The starting design is a 63-residue minibinder whose two helices lie against a DUF1353 domain-containing protein from a viral metagenome.

Target sequence: MSAFTDPIRIHQDPDDPKFWITDAVHRYHVGSEDSDEVITVPEGFRTDFQSIPPPLWSIFGHPLDAYAASGLFHDYIYQFPGDGVEEDRSRGCCDNLYEEMNEVLKCPWWKRMGKWLGVRIGGWRAWKRYRAAERARKATERAREIVAKIQEKYSNTEG

Starting binder sequence: SIIKRLLSIAQYYINRLEDSYERIERAKSPEDYDRYLDDYGRLSARYIPIIMRILRIIQELLQ

A model of the two together, with the target as the first chain:
Amino acid sequence: MSAFTDPIRIHQDPDDPKFWITDAVHRYHVGSEDSDEVITVPEGFRTDFQSIPPPLWSIFGHPLDAYAASGLFHDYIYQFPGDGVEEDRSRGCCDNLYEEMNEVLKCPWWKRMGKWLGVRIGGWRAWKRYRAAERARKATERAREIVAKIQEKYSNTEG
Amino acid sequence: SIIKRLLSIAQYYINRLEDSYERIERAKSPEDYDRYLDDYGRLSARYIPIIMRILRIIQELLQ
Repeated sequence: MSAFTDPIRIHQDPDDPKFWITDAVHRYHVGSEDSDEVITVPEGFRTDFQSIPPPLWSIFGHPLDAYAASGLFHDYIYQFPGDGVEEDRSRGCCDNLYEEMNEVLKCPWWKRMGKWLGVRIGGWRAWKRYRAAERARKATERAREIVAKIQEKYSNTEG
Repeated sequence: SIIKRLLSIAQYYINRLEDSYERIERAKSPEDYDRYLDDYGRLSARYIPIIMRILRIIQELLQ
């Protein structure tokens, strides 16, 4: 059975109250406590819960309610969908894990389904922004590496 | 030379993208973070294709 193995420990950013910062490592074991698939949110992870659409907050509860752990992990795996696995999770997989986490946290089924549906419909913008930014960052790093190799080769041929 | 000029252009665009990403990391407010993330998205959509085309041309010239 999937499990959270760490109590939630976060504090509000004093300079920007919209953001919350983890004070410790937070782990979620997918499938069982002995699972090789462990999602690990590092200490110092800063989040504003953007992966959870704000209209959901007034209907199904604020991300910092009794189910805050699921919101924390959902925002984290939207940013880092490959954590704890060999291939990046799809958005659908991340949203299904969010629903599972809420079940582990004993969220009532109607609230769980509402939260799940909300991220299925409204989480797309955050997902796209994170995927596009990560792809661009990796492409820029690759381009820098290619430039470095070309400069070395060109320097030798000019030589 | 033409390769040296092309490298300089590619490096300019790479520098702009790296600077834009750094602003995201140093953002001090949610408004700045959102703005910088959107800026980075727009710049990368324009600049990545240009960079990759330039690098491809250079690699073909060095063949």

Both binder helices run along a helical stretch of the target from Arg129 to Tyr154. The binder's Leu7, Ile14, Leu55 and Ile58 cover a nonpolar patch formed by the target's Ala143, Ile146, Val147 and Ile150. Salt bridges link binder Glu18 to target Arg144, and binder Asp34 and Asp38 to target Arg129, while binder Pro30 rests on a target loop. All structures here are computed, and each verdict on binding comes from assessing those models, not from measurement. Mutations are always in the binder, and the baseline is the best design so far.

The first candidate is Ile14Tyr/Tyr40Asp. Ile14 packs against target Ala143 and Arg144, while Tyr40 covers target Ala133 and Ala136 and hydrogen-bonds to the Arg137 backbone. The result is a far poorer predicted binder, with no reliable placement on the target. Crowding at 14 or a charge against the alanines could be responsible.

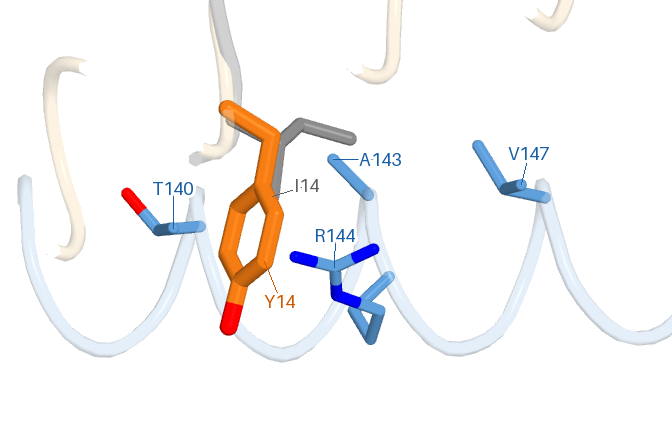
Ile14Tyr overlaid on the baseline pose near target Ala143 and Arg144, with the old side chain gray, the new one orange and target residues blue. The close-ups each come from a single predicted structure, whose polar contacts are dashed; only those that persist from model to model count as bonds in the text.

Tyr21Asp/Asp32Asn replaces a tyrosine lying against target Arg137 and an aspartate with no stable target contact. This is a better predicted binder and becomes the baseline. Asp21 keeps the packing and adds a salt bridge to Arg137, while Asn32 stays out of the interface. Charge pairing is the likely benefit, although binder residues 29, 31 and 33 also gain contacts with the target loop.

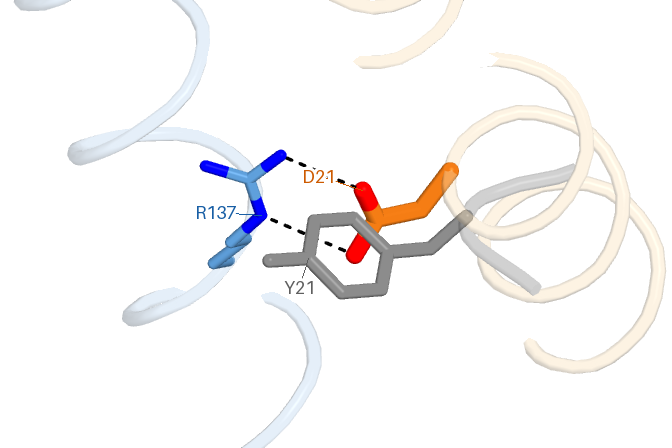
Tyr21Asp beside target Arg137.

Gln59His alters a residue that rests on target Ile150. It makes a poorer predicted binder. His59 has no lasting contact, and binder Met52 and Leu55 lose touch with target Ile146 and Val147, respectively. The ring may fit this edge less well than flexible glutamine.

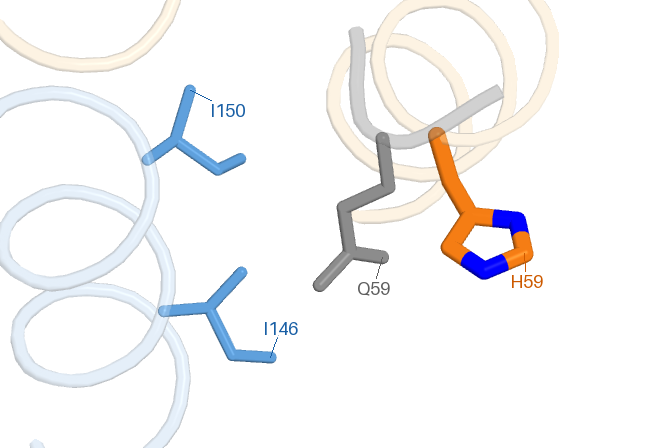
Gln59His near target Ile146 and Ile150.

In Ser1Ala/Leu17Phe/Glu25Asp/Ile48Val, Ser1 starts out hydrogen-bonded to target Tyr154 and Ile48 sits on target Ala139, while Leu17 and Glu25 only graze target Thr140 and Arg46. The candidate is a much poorer predicted binder and finds no dependable pose. The lost hydroxyl, added ring or shortened side chains could each contribute.

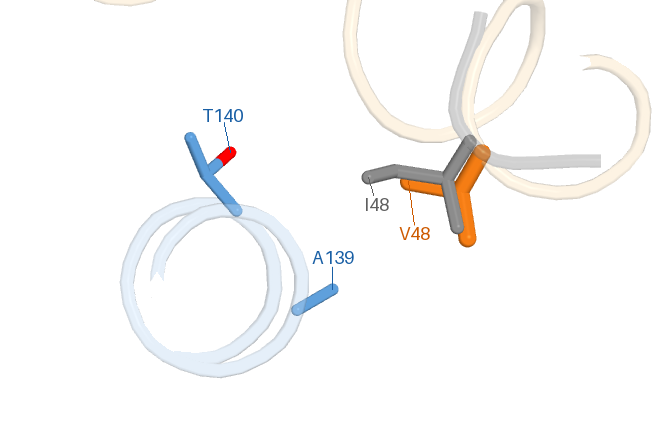
Ile48Val overlaid on the baseline pose near target Ala139 and Thr140.

Next is Glu31Arg/Leu55Asn. Glu31 pairs with target Lys18, and Leu55 touches all four residues of the nonpolar patch. A far poorer predicted binder emerges, without a trustworthy pose. Both mutations are plausible causes: arginine would face a like charge, and asparagine would put a polar amide on a greasy surface.

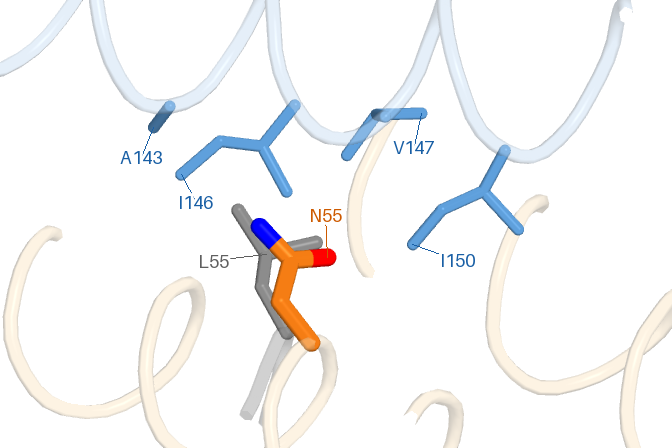
Leu55Asn with target Ala143, Ile146, Val147 and Ile150.

Tyr33Ser/Asp34Leu changes a ring packed on target Phe19 and an aspartate that pairs with target Arg129 but lies close to target Asp48. The pair gives a poorer predicted binder. Ser33 hardly reaches Phe19, Leu34 packs on target Gln50, and the salt bridges from binder positions 31 and 34 disappear. Those losses probably outweigh any relief of repulsion from Asp48.

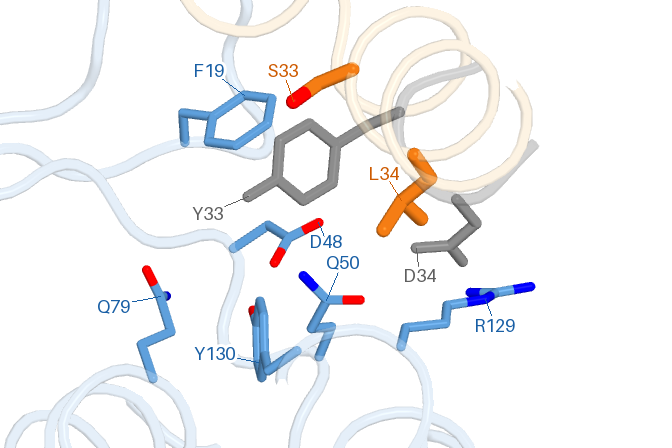
Tyr33Ser/Asp34Leu among target Phe19, Asp48, Gln50 and Arg129.

Gln11Ile changes a side chain lying on target Val147. It is a comparable predicted binder, so the baseline stands. Ile11 touches the same valine, as binder Leu7 now does, suggesting that this site accepts either polar or nonpolar character.

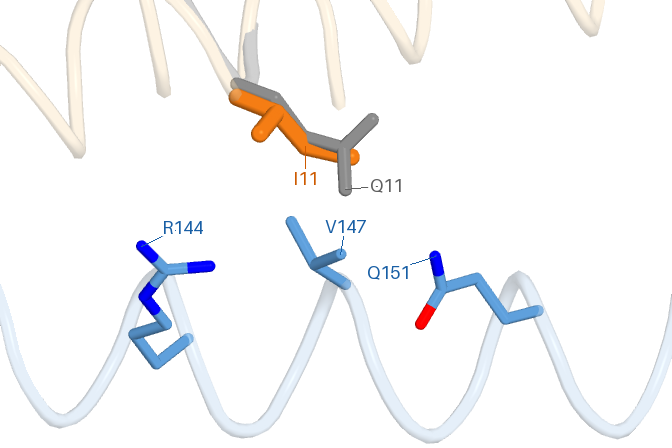
Gln11Ile near target Arg144, Val147 and Gln151.

Ile14Phe/Glu18Lys/Gln59Ala/Leu62Glu involves both helices. Ile14 sits on target Ala143 and Arg144, Glu18 pairs with that arginine, and Gln59 and Leu62 touch target Ile150 and Tyr154. Together they make a much poorer predicted binder that cannot be placed with confidence. Reversing the charge beside Arg144 is an obvious suspect, but all four mutations disturb existing contacts.

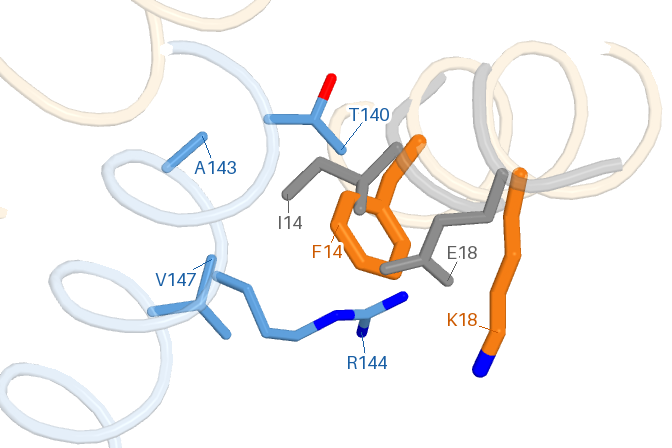
Ile14Phe and Glu18Lys overlaid on the baseline pose near target Thr140, Ala143 and Arg144.

Leu17Thr/Asp21Ala/Pro30Trp/Leu55Met replaces residues that, in order, brush target Thr140, pair with Arg137, rest on Lys18 and Phe19, and fill the nonpolar patch. This is a far poorer predicted binder, and its pose is uncertain. Removing a salt bridge while pushing tryptophan against the loop may be costly, so methionine at 55 cannot be judged separately.

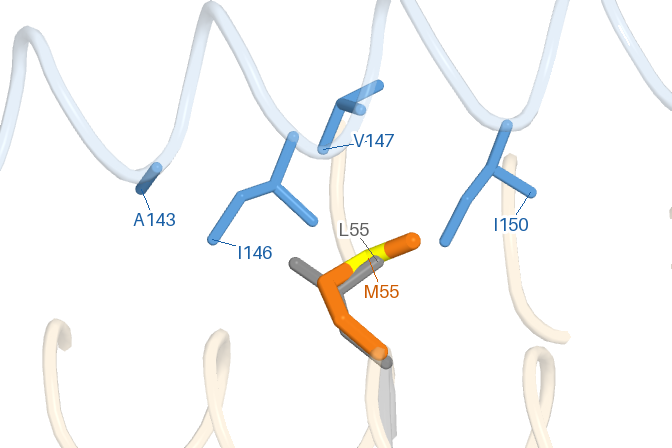
Leu55Met with target Ala143, Ile146, Val147 and Ile150.

Ser1Ala/Ile14Tyr combines changes at the hydrogen bond to target Tyr154 and the packing on target Ala143 and Arg144. It yields a much poorer predicted binder with no convincing pose. Every candidate so far with a ring at 14 has fared badly, which suggests limited room, though each carries other mutations.

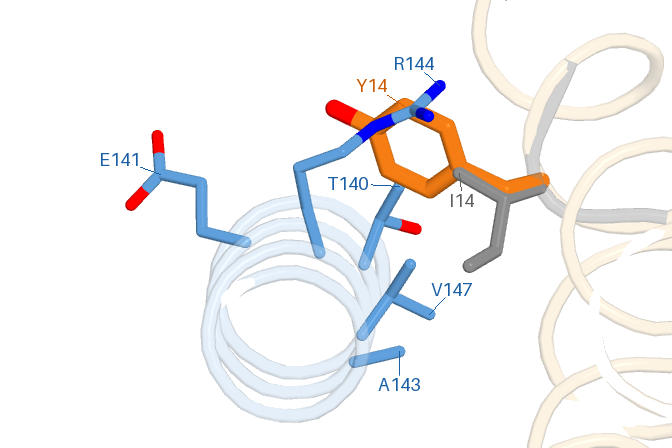
Ile14Tyr overlaid on the baseline pose near target Thr140, Ala143, Arg144 and Val147.

Tyr40Leu acts alone on the residue that covers target Ala133, Ala136 and Arg137 and hydrogen-bonds to the arginine's backbone. The candidate is a better predicted binder and takes over as baseline. Leu40 keeps only the alanine contacts, so the hydrogen bond is evidently dispensable. A compact nonpolar side chain probably suits this shallow surface of methyl groups.

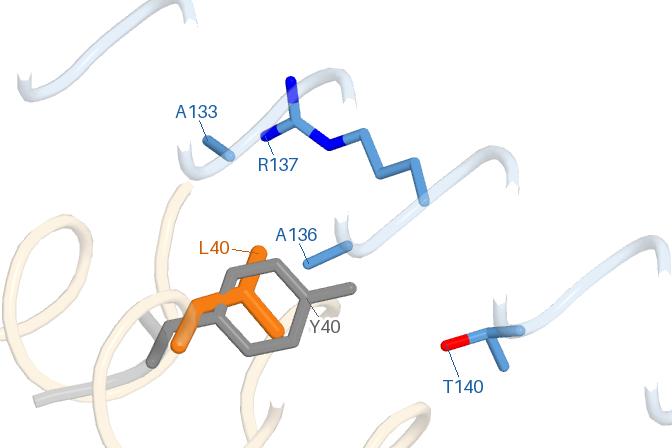
Tyr40Leu over target Ala133, Ala136 and Arg137.

Ile14Val/Tyr33Phe trims a methylene from the contact with target Ala143 and Arg144, and a hydroxyl from the ring on target Phe19. The outcome is a poorer predicted binder. Val14 keeps its partners and Phe33 adds target Gln50, but binder Leu55 loses Ala143. Looser packing around that alanine may explain the decline, though neither mutation is isolated.

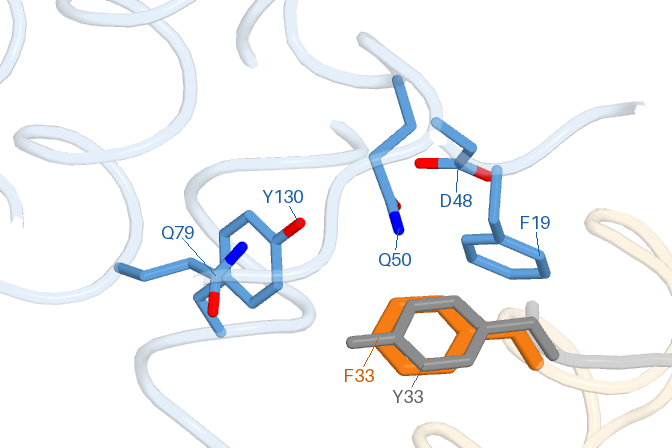
Tyr33Phe near target Phe19, Asp48 and Gln50.

Ile14Ser changes only the side chain on target Ala143 and Arg144. By itself it makes a far poorer predicted binder, lacking any reliable pose. Serine is small and polar, so it presumably leaves this surface unfilled. Together with the valine and aromatic candidates, this suggests that position 14 needs both nonpolar character and a closely matched size.

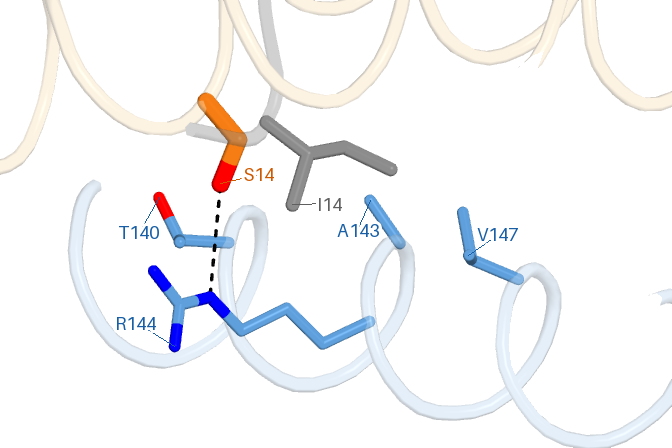
Ile14Ser with target Thr140, Ala143, Arg144 and Val147.

Glu22Ala/Ser44Gly alters a glutamate with no persistent target contact and a serine against target Ala136. As a predicted binder it is about level with the baseline, which is retained. Ala22 remains uninvolved and Gly44 only skims Ala136, while binder Leu40 reaches target Arg137. Neither original side chain appears essential.

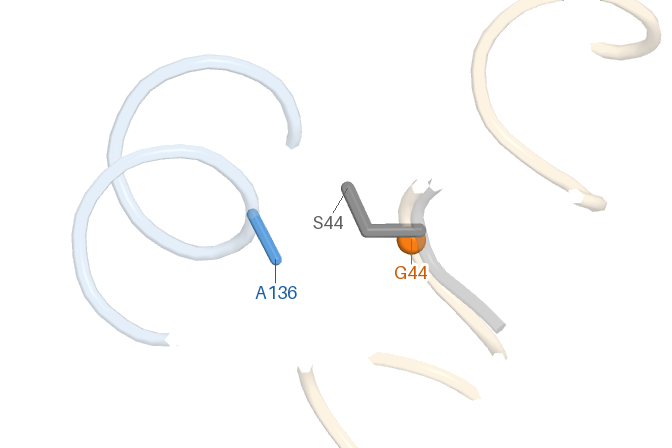
Ser44Gly beside target Ala136.

Pro30Ser/Asp34His addresses the loop end of the interface. Pro30 packs on target Lys18, Phe19 and Asp48, while Asp34 pairs with target Arg129, hydrogen-bonds to Gln50 and sits near the like-charged Asp48. This better predicted binder becomes the baseline. Ser30 preserves the packing and adds a backbone hydrogen bond to target Asp16, and both new side chains hydrogen-bond to Asp48. His34 gives up the salt bridge but still packs on Arg129. Satisfying Asp48 probably matters more than merely removing the nearby charge, which the earlier leucine at 34 also did.

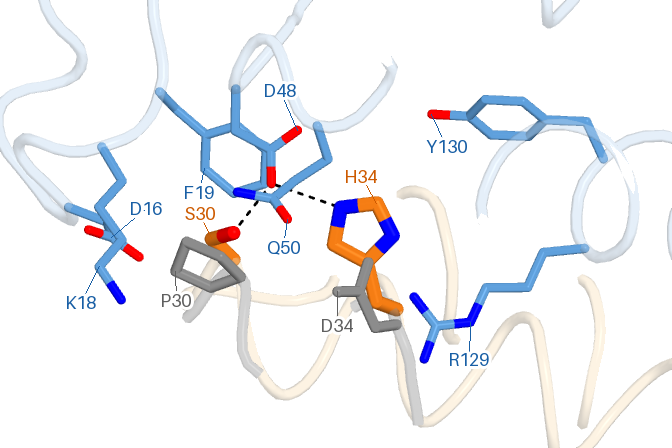
Pro30Ser/Asp34His among target Asp16, Phe19, Asp48, Gln50 and Arg129.

Gln11Ile/Glu22Ala/Tyr33Phe/Leu37Thr brings three familiar mutations together with a new one. Gln11, Tyr33 and Leu37 touch target Val147, Phe19 and Tyr130, respectively, and Glu22 has no regular partner. The combination is a better predicted binder and is kept. Ile11 and Phe33 hold the same contacts, Ala22 makes none, and Thr37 packs on target Arg129 instead. Binder Leu40 gains target Arg137, while Leu55 loses Ile150. These shifts do not clearly explain the gain, and Thr37 is never tested alone.

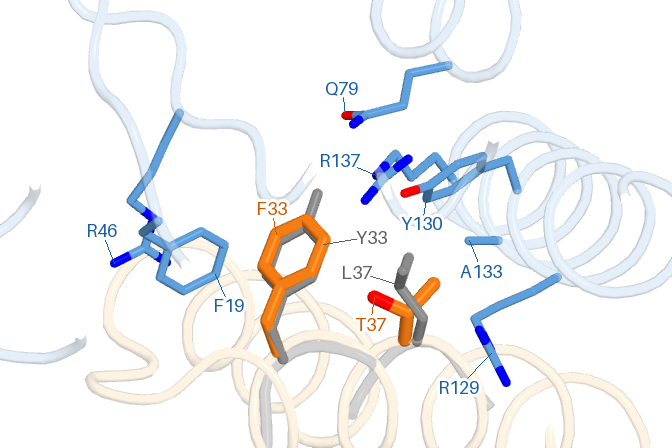
Tyr33Phe and Leu37Thr near target Phe19, Arg129 and Tyr130.

That candidate is the best overall, a far better predicted binder than the start, with a confidently modelled interface. It carries Gln11Ile/Tyr21Asp/Glu22Ala/Pro30Ser/Asp32Asn/Tyr33Phe/Asp34His/Leu37Thr/Tyr40Leu.

Final binder sequence: SIIKRLLSIAIYYINRLEDSDARIERAKSSENFHRYTDDLGRLSARYIPIIMRILRIIQELLQ

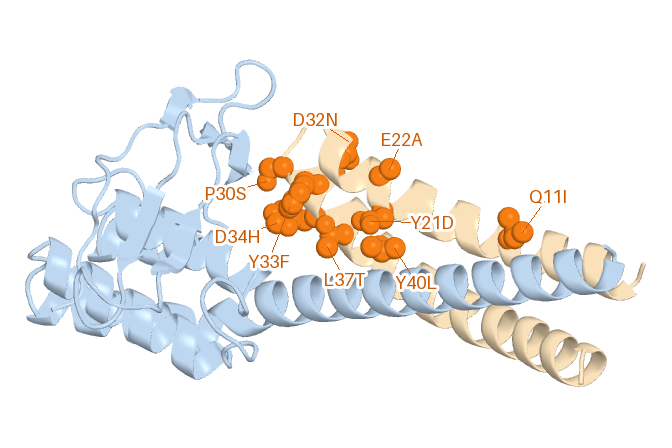
The final complex, with the target pale blue, the binder pale orange and side chains that differ from the start as orange spheres.

For this target, the predictions favor medium-sized aliphatic side chains along its helix: Ile14 on target Ala143 and Arg144, Leu55 on the nonpolar patch, and Leu40 on target Ala133 and Ala136. Single mutations support the choices at 14 and 40, and also favor glutamine over histidine at 59. Around this core, the favored design places acidic residues at binder positions 18, 21 and 38, facing target Arg144, Arg137 and Arg129. At the loop end it uses an aromatic ring at 33 against target Phe19, and hydrogen-bond donors at 30 and 34 for target Asp48. Binder positions 11, 22 and 44 appear tolerant. The predictions argue against serine at 14 and, with less certainty because the mutations come in groups, against rings or valine at 14, polar replacements at 40 or 55, and positive charges facing the target's Arg144 or Lys18.